# Fitting a minibinder to a dinitrogenase cofactor biosynthesis protein

How does a small protein grip a surface that mixes greasy side chains, polar amides and exposed backbone? That is the problem posed by this site on a dinitrogenase iron-molybdenum cofactor biosynthesis protein from Thermodesulfobacteriota. The target offers nonpolar I57 and M82, aromatic Y64 and Y87, polar N61 and Q86, positively charged R79, and a glycine-rich loop. Every structure and outcome here is a computer prediction, untested by experiment.

Target sequence, possibly a single domain: MTRKTIAVPSMHPGGLDAMRAGHFGHCDVFTLVSVENNEIKDITIVENPPHTQGGCIGPVNTLYSNGAHALIVGGIGMRPLMGFRQYGIDVYYGPQGETVREVVDLLLRGELELIGDHQVCGGGGRMM

Starting binder, 84 residues: SSYYAEFLAMFLNEDDDDEDASPEELAEFMKNIYRVQRERFREYFEGGEGRGRGEEEEEYREFLREILRIYLRLLEKVRRRQQQ

The binder meets the site mainly through its first two helices and the loop between them. Each trial makes replacements in the best design so far and is compared with it.

## Trial 1: D18P, D20N, L26M, F63L

Q: In the binder's loop, D18 grazes target Q53 and R79, while D20 forms a salt bridge with R79 and a backbone hydrogen bond with I57. Binder L26 (helix 2) packs against target I57, and F63 (helix 3) brushes Q86. What happens when all four change?

A: Predicted binding is essentially unchanged, so the starting design stays. N20 loses the salt bridge, M26 only grazes target I57, and L63 has no lasting contact. P18 gains a backbone hydrogen bond to target G54, which may offset some losses.

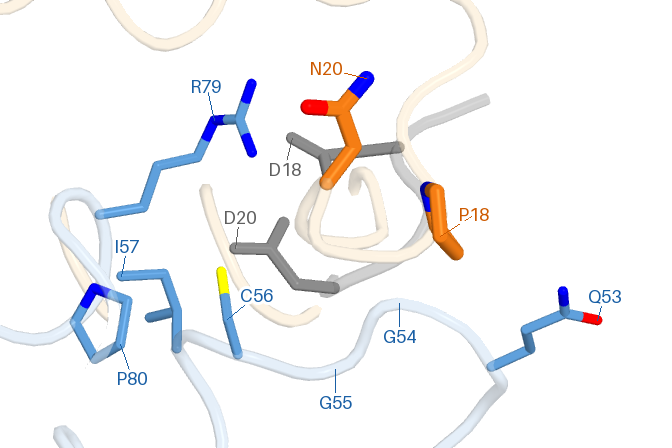
D20N and D18P near target G54, I57 and R79, with old side chains gray, new ones orange and target residues blue. Throughout, dashed lines are the polar contacts of just the one model drawn; the description keeps to bonds found in a majority of the models.

## Trial 2: Y3E, E25D

Q: Binder Y3 (helix 1) lightly touches target M82 and M127. E25 (helix 2) rests on target G58 and shares a hydrogen bond involving backbone with N61. How do two acidic replacements fare?

A: The variant is expected to be a stronger binder, and both are kept. D25 preserves the same contacts and E3 has no steady partner, so the contacts do not explain the gain.

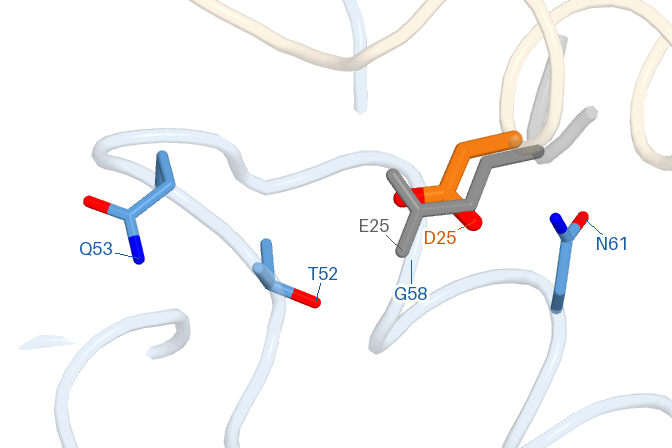
E25D beside target G58 and N61.

## Trial 3: E3L, F11V, D25Q, R40Y

Q: Binder E3 is free of the target, F11 (helix 1) lies against target R79, D25 meets G58 and N61, and R40 (helix 2) hydrogen-bonds to the target backbone at Q86. What does this set do?

A: Predicted binding is sharply reduced, and the set is dropped. No reliable complex emerges. Shrinking F11 could leave a gap, but the cause cannot be isolated.

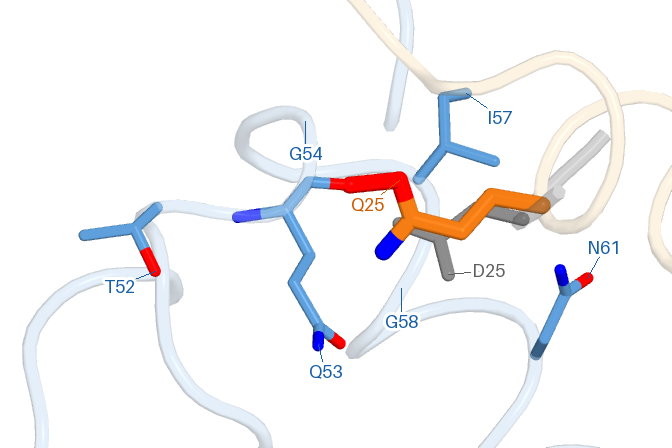
D25Q near target G58 and N61.

## Trial 4: F29L, F63Y

Q: Binder F29 (helix 2) packs among target I57, V60, G83 and Y87, while F63 brushes Q86. What comes of trading one ring for leucine and adding a hydroxyl to the other?

A: The pair is predicted to strengthen binding and is carried forward. L29 still contacts target I57 and Y87, and Y63 hydrogen-bonds to Q86. Binder N32 gains a hydrogen bond to target Y87, though R40 loses its bond to Q86. The hydroxyl plausibly suits the target's amide, but either replacement could be responsible.

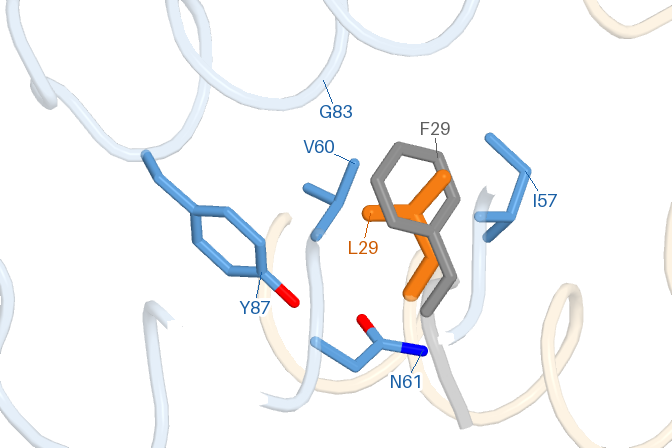
F29L among target I57, V60, G83 and Y87.

## Trial 5: L26R

Q: Binder L26 lies against target I57. What does a positive charge do here?

A: Predicted binding is about the same, and leucine stays. R26 gives up that packing and sits near the like charge of target R79, while binder E14 gains a salt bridge to R79. The acidic neighbor may compensate.

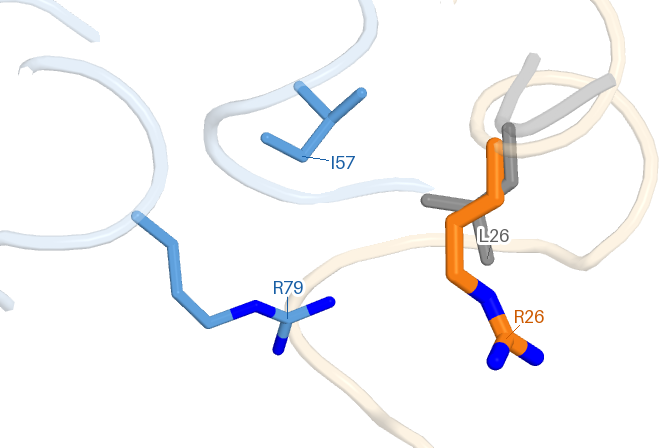
L26R near target I57 and R79.

## Trial 6: L29V, V36P

Q: On binder helix 2, L29 contacts target I57 and Y87, and V36 contacts Y64. How do valine and proline serve?

A: By the model, this variant is far less likely to bind, and it is discarded. Its placement is too uncertain to read contacts. Proline lacks the backbone NH that a helix uses, and valine has less reach than leucine, so either could be at fault.

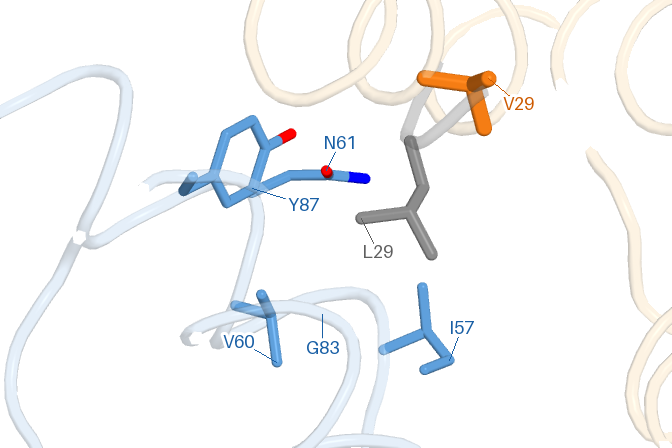
L29V laid onto the earlier design's pose, near target I57 and Y87.

## Trial 7: F11Y, D25Q, I33Y, Y63L

Q: Binder F11 covers target I57 and R79, D25 meets G58 and N61, I33 (helix 2) nestles against Q86 and Y87, and Y63 bonds to Q86. What follows from replacing them together?

A: A much weaker binder is expected, so none is kept. The model finds no dependable arrangement. The tyrosines may crowd the interface, and L63 cannot supply Y63's hydrogen bond.

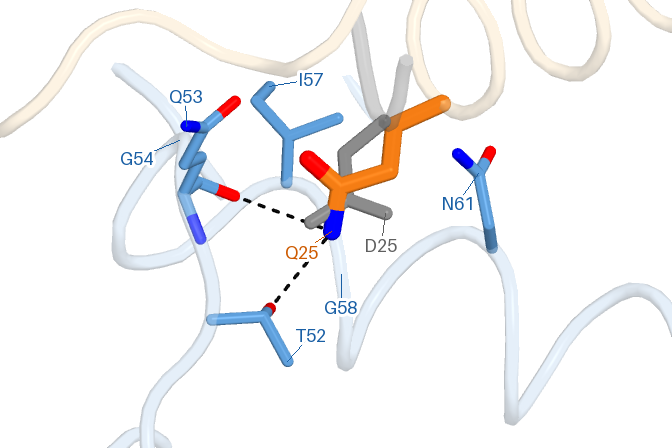
D25Q beside target I57, G58 and N61.

## Trial 8: M10F, F11Y, E28N, V36Q

Q: Binder M10 (helix 1) packs against target M78 and R79, with a backbone hydrogen bond to R79. F11 covers target I57 and R79, E28 (helix 2) touches N61, and V36 touches Y64. What is the effect of these four replacements?

A: They are predicted to weaken binding greatly and are set aside. Again the binder has no trustworthy placement. Every variant so far that alters F11 fares badly, which casts suspicion on that position without isolating it.

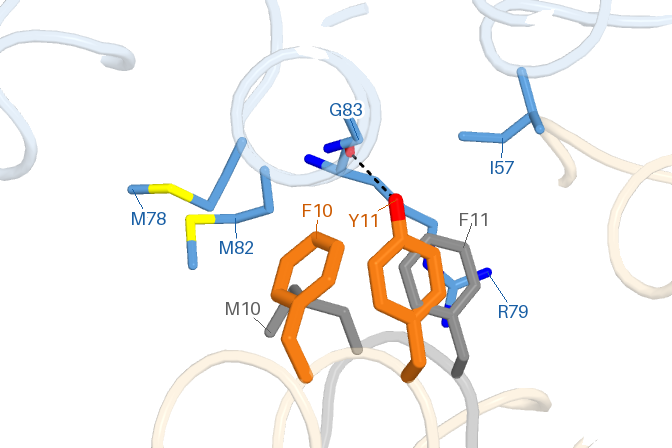
M10F and F11Y near target I57, M78, R79 and M82.

## Trial 9: D20S, L26F

Q: Binder D20 now only skims target Q53, G54, G55 and R79, while L26 packs against I57. What about a smaller loop residue and a larger helix residue?

A: Predicted binding falls steeply, and the pair is rejected. S20 makes a backbone hydrogen bond to target G55 and F26 still meets I57, but binder F11 loses R79. The added ring may disturb F11, although the contacts hardly explain so large a drop.

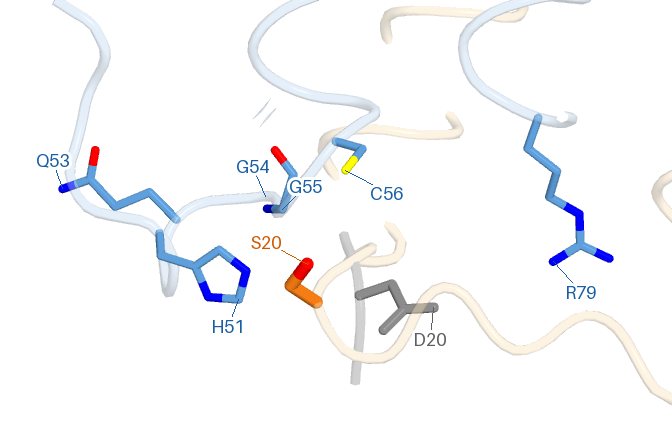
D20S beside target G54, G55 and R79.

## Trial 10: Y4N

Q: Binder Y4 (helix 1) has no lasting contact with the target. What does asparagine do there?

A: Predicted binding is improved, and N4 is kept. It hydrogen-bonds to target Q86, and binder E3 now rests against target R85. This lone replacement earns the credit, probably because a short amide is well placed to pair with the glutamine.

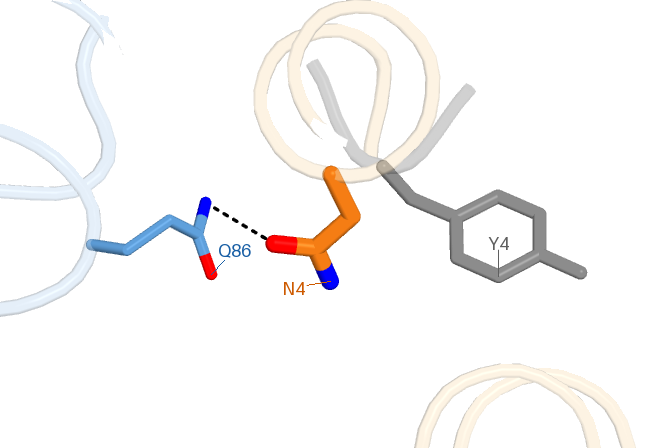
Y4N beside target Q86.

## Trial 11: M10A, M30I

Q: Binder M10 contacts target M78 and R79, whereas M30 (helix 2) has no steady target partner. What happens without these methionines?

A: The variant is expected to be a far weaker binder and is not kept. A10 retains the backbone hydrogen bond to target R79 and packs against M82 instead of M78. I30 stays clear of the target. It might upset the binder's own packing, alone or together with A10, but the contacts leave this open.

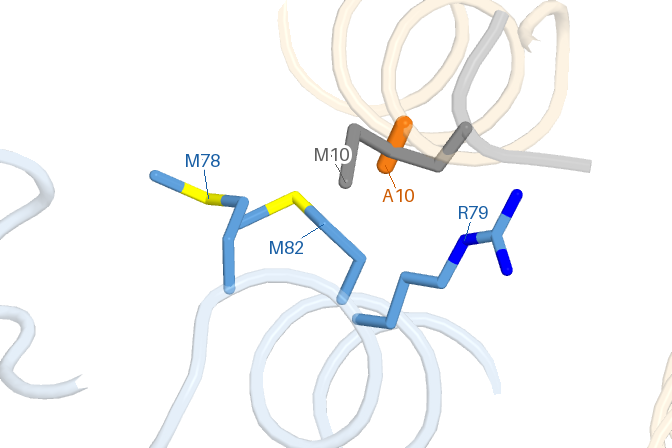
M10A near target M78, R79 and M82.

## Trial 12: E6A, F41Y

Q: Binder E6 (helix 1) grazes target M82, and F41 (helix 2) makes no regular contact. Do alanine and tyrosine make a difference?

A: Predicted binding holds level, and the best design so far stands. A6 still grazes target M82 and Y41 finds no partner, consistent with both positions being peripheral.

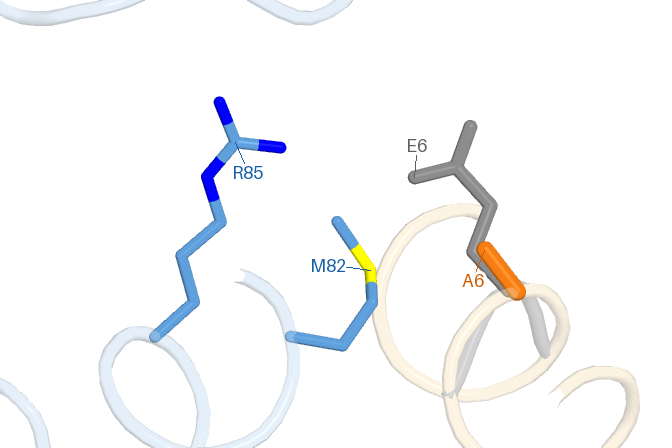
E6A near target M82 and R85.

## Trial 13: L29Q, V36I

Q: Binder L29 lies against target I57 and Y87, and V36 against Y64 and Y87. How do glutamine and isoleucine compare?

A: The pair is predicted to weaken binding and is dropped. I36 keeps valine's contacts, but Q29 loses target Y87. Binder Q37 also loses its hydrogen bonds to target Q86, and F11 leaves R79. A polar amide probably suits the greasy patch at position 29 poorly.

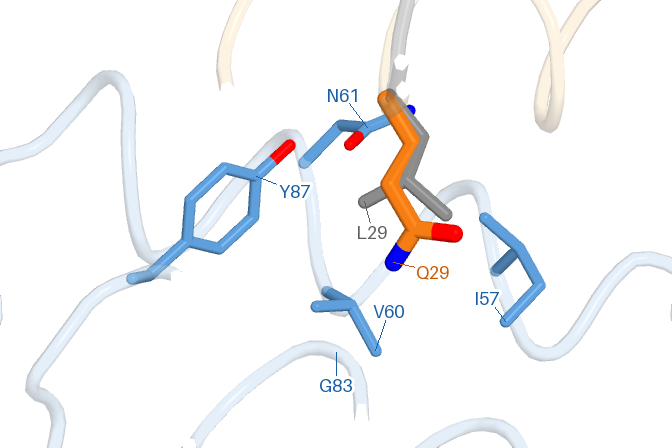
L29Q between target I57 and Y87.

## Trial 14: D18E, N32H

Q: Binder D18 now forms a salt bridge with target R79. N32 (helix 2) packs against target Y64 and Y87 and hydrogen-bonds to Y87. What if both grow larger?

A: The model makes binding much less likely, so neither is kept. No credible complex is predicted. Histidine may fit badly against the tyrosines, or the longer acid may shift the loop.

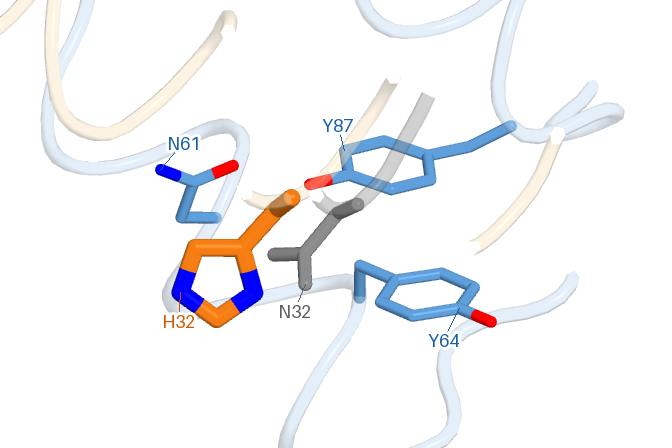
N32H near target N61, Y64 and Y87.

## Trial 15: L26T, R35P

Q: Binder L26 packs against target I57, and R35 (helix 2) brushes Y64. What do threonine and proline bring?

A: Predicted binding shows no real change, and the best design so far is retained. T26 only skims target I57, P35 has no steady contact, and binder R40 gains a hydrogen bond to the target backbone at R85. Close packing at position 26 seems dispensable, and a helical proline is not always costly.

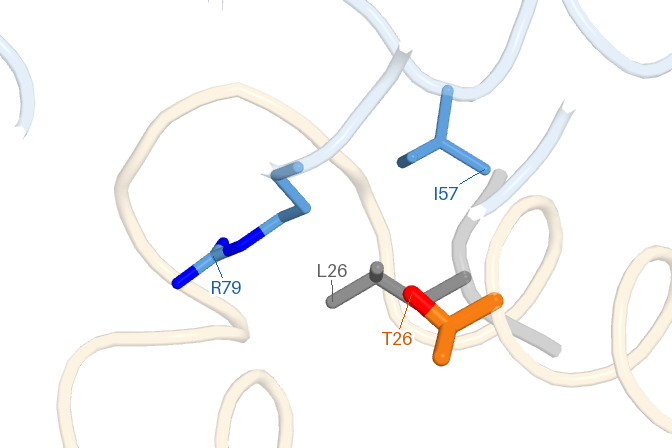
L26T near target I57 and R79.

## Trial 16: E6A, M10A, E19D, D20G

Q: Binder E6 grazes target M82, and M10 contacts M78 and R79. In the loop, E19 skims target Q53 through G55, while D20 now makes backbone hydrogen bonds with G55, C56 and I57. What happens when all four shrink?

A: A stronger binder is expected, and all four are carried forward. D19 bonds backbone to backbone with target C56 and takes over binder D18's salt bridge to R79. Binder D16 gains a backbone hydrogen bond to R79. G20 only skims the target loop, A6 still grazes target M82, and A10 packs against it.

Glycine's flexibility may let D19 settle into place, though no replacement is isolated. Since M10A appears here too, trial 11's drop probably reflects M30I or the combination.

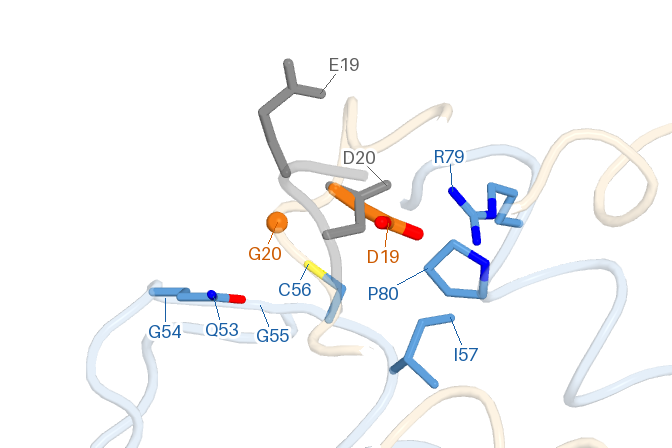
D20G and E19D near target G55, C56 and R79.

## Trial 17: Q83A

Q: Binder Q83, at the end of helix 3, has no steady contact with the target. Does alanine matter here?

A: Predicted binding is effectively unchanged, and glutamine stays. A83 makes no contact either, as might be expected away from the interface.

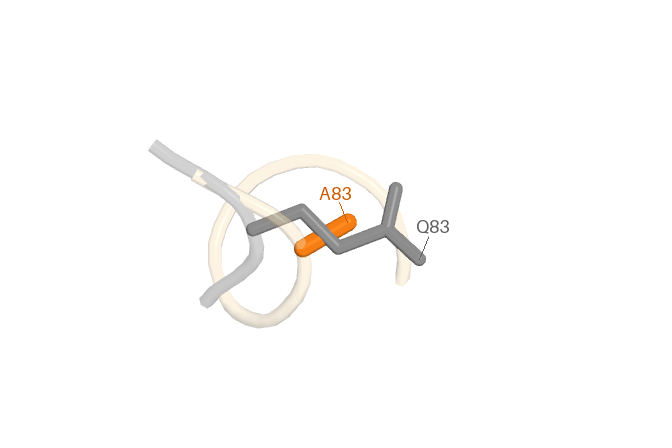
Q83A, with no target residue close enough to be drawn.

## The final design

The overall best comes from trial 16 and carries Y3E, Y4N, E6A, M10A, E19D, D20G, E25D, F29L and F63Y. It is expected to be a far stronger binder than the starting design, and its interface is modelled with confidence.

Final sequence: SSENAAFLAAFLNEDDDDDGASPEDLAELMKNIYRVQRERFREYFEGGEGRGRGEEEEEYREYLREILRIYLRLLEKVRRRQQQ

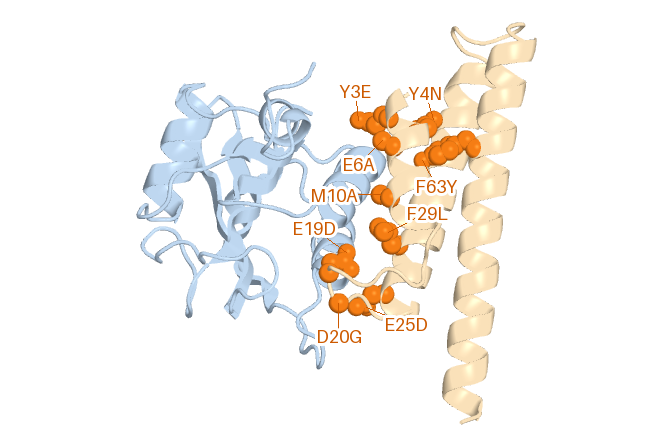
The final complex, with the target pale blue, the binder pale orange and side chains that differ from the start as orange spheres.

## What this target wants

The predictions favor a nonpolar center. Binder F7 and A10 cover target M82, F11 lies on I57 and R79, L29 spans I57 and Y87, I33 meets Q86 and Y87, and V36 meets Y64.

Around that center, they favor well-placed polar groups. Target Q86 takes hydrogen bonds from binder N4, Q37 and Y63, with N4 the one gain isolated by a single replacement. Target Y87 pairs with binder N32, and N61 with D25. Target R79 suits an acidic loop residue, here D19, whose backbone also meets target C56.

The predictions argue against altering binder F11, putting valine or glutamine at 29, proline at 36 or isoleucine at 30, and enlarging N32 or I33. Position 26 tolerates several side chains, though the variant with phenylalanine fares poorly. Each of these warnings comes from combined replacements, so each remains an inference.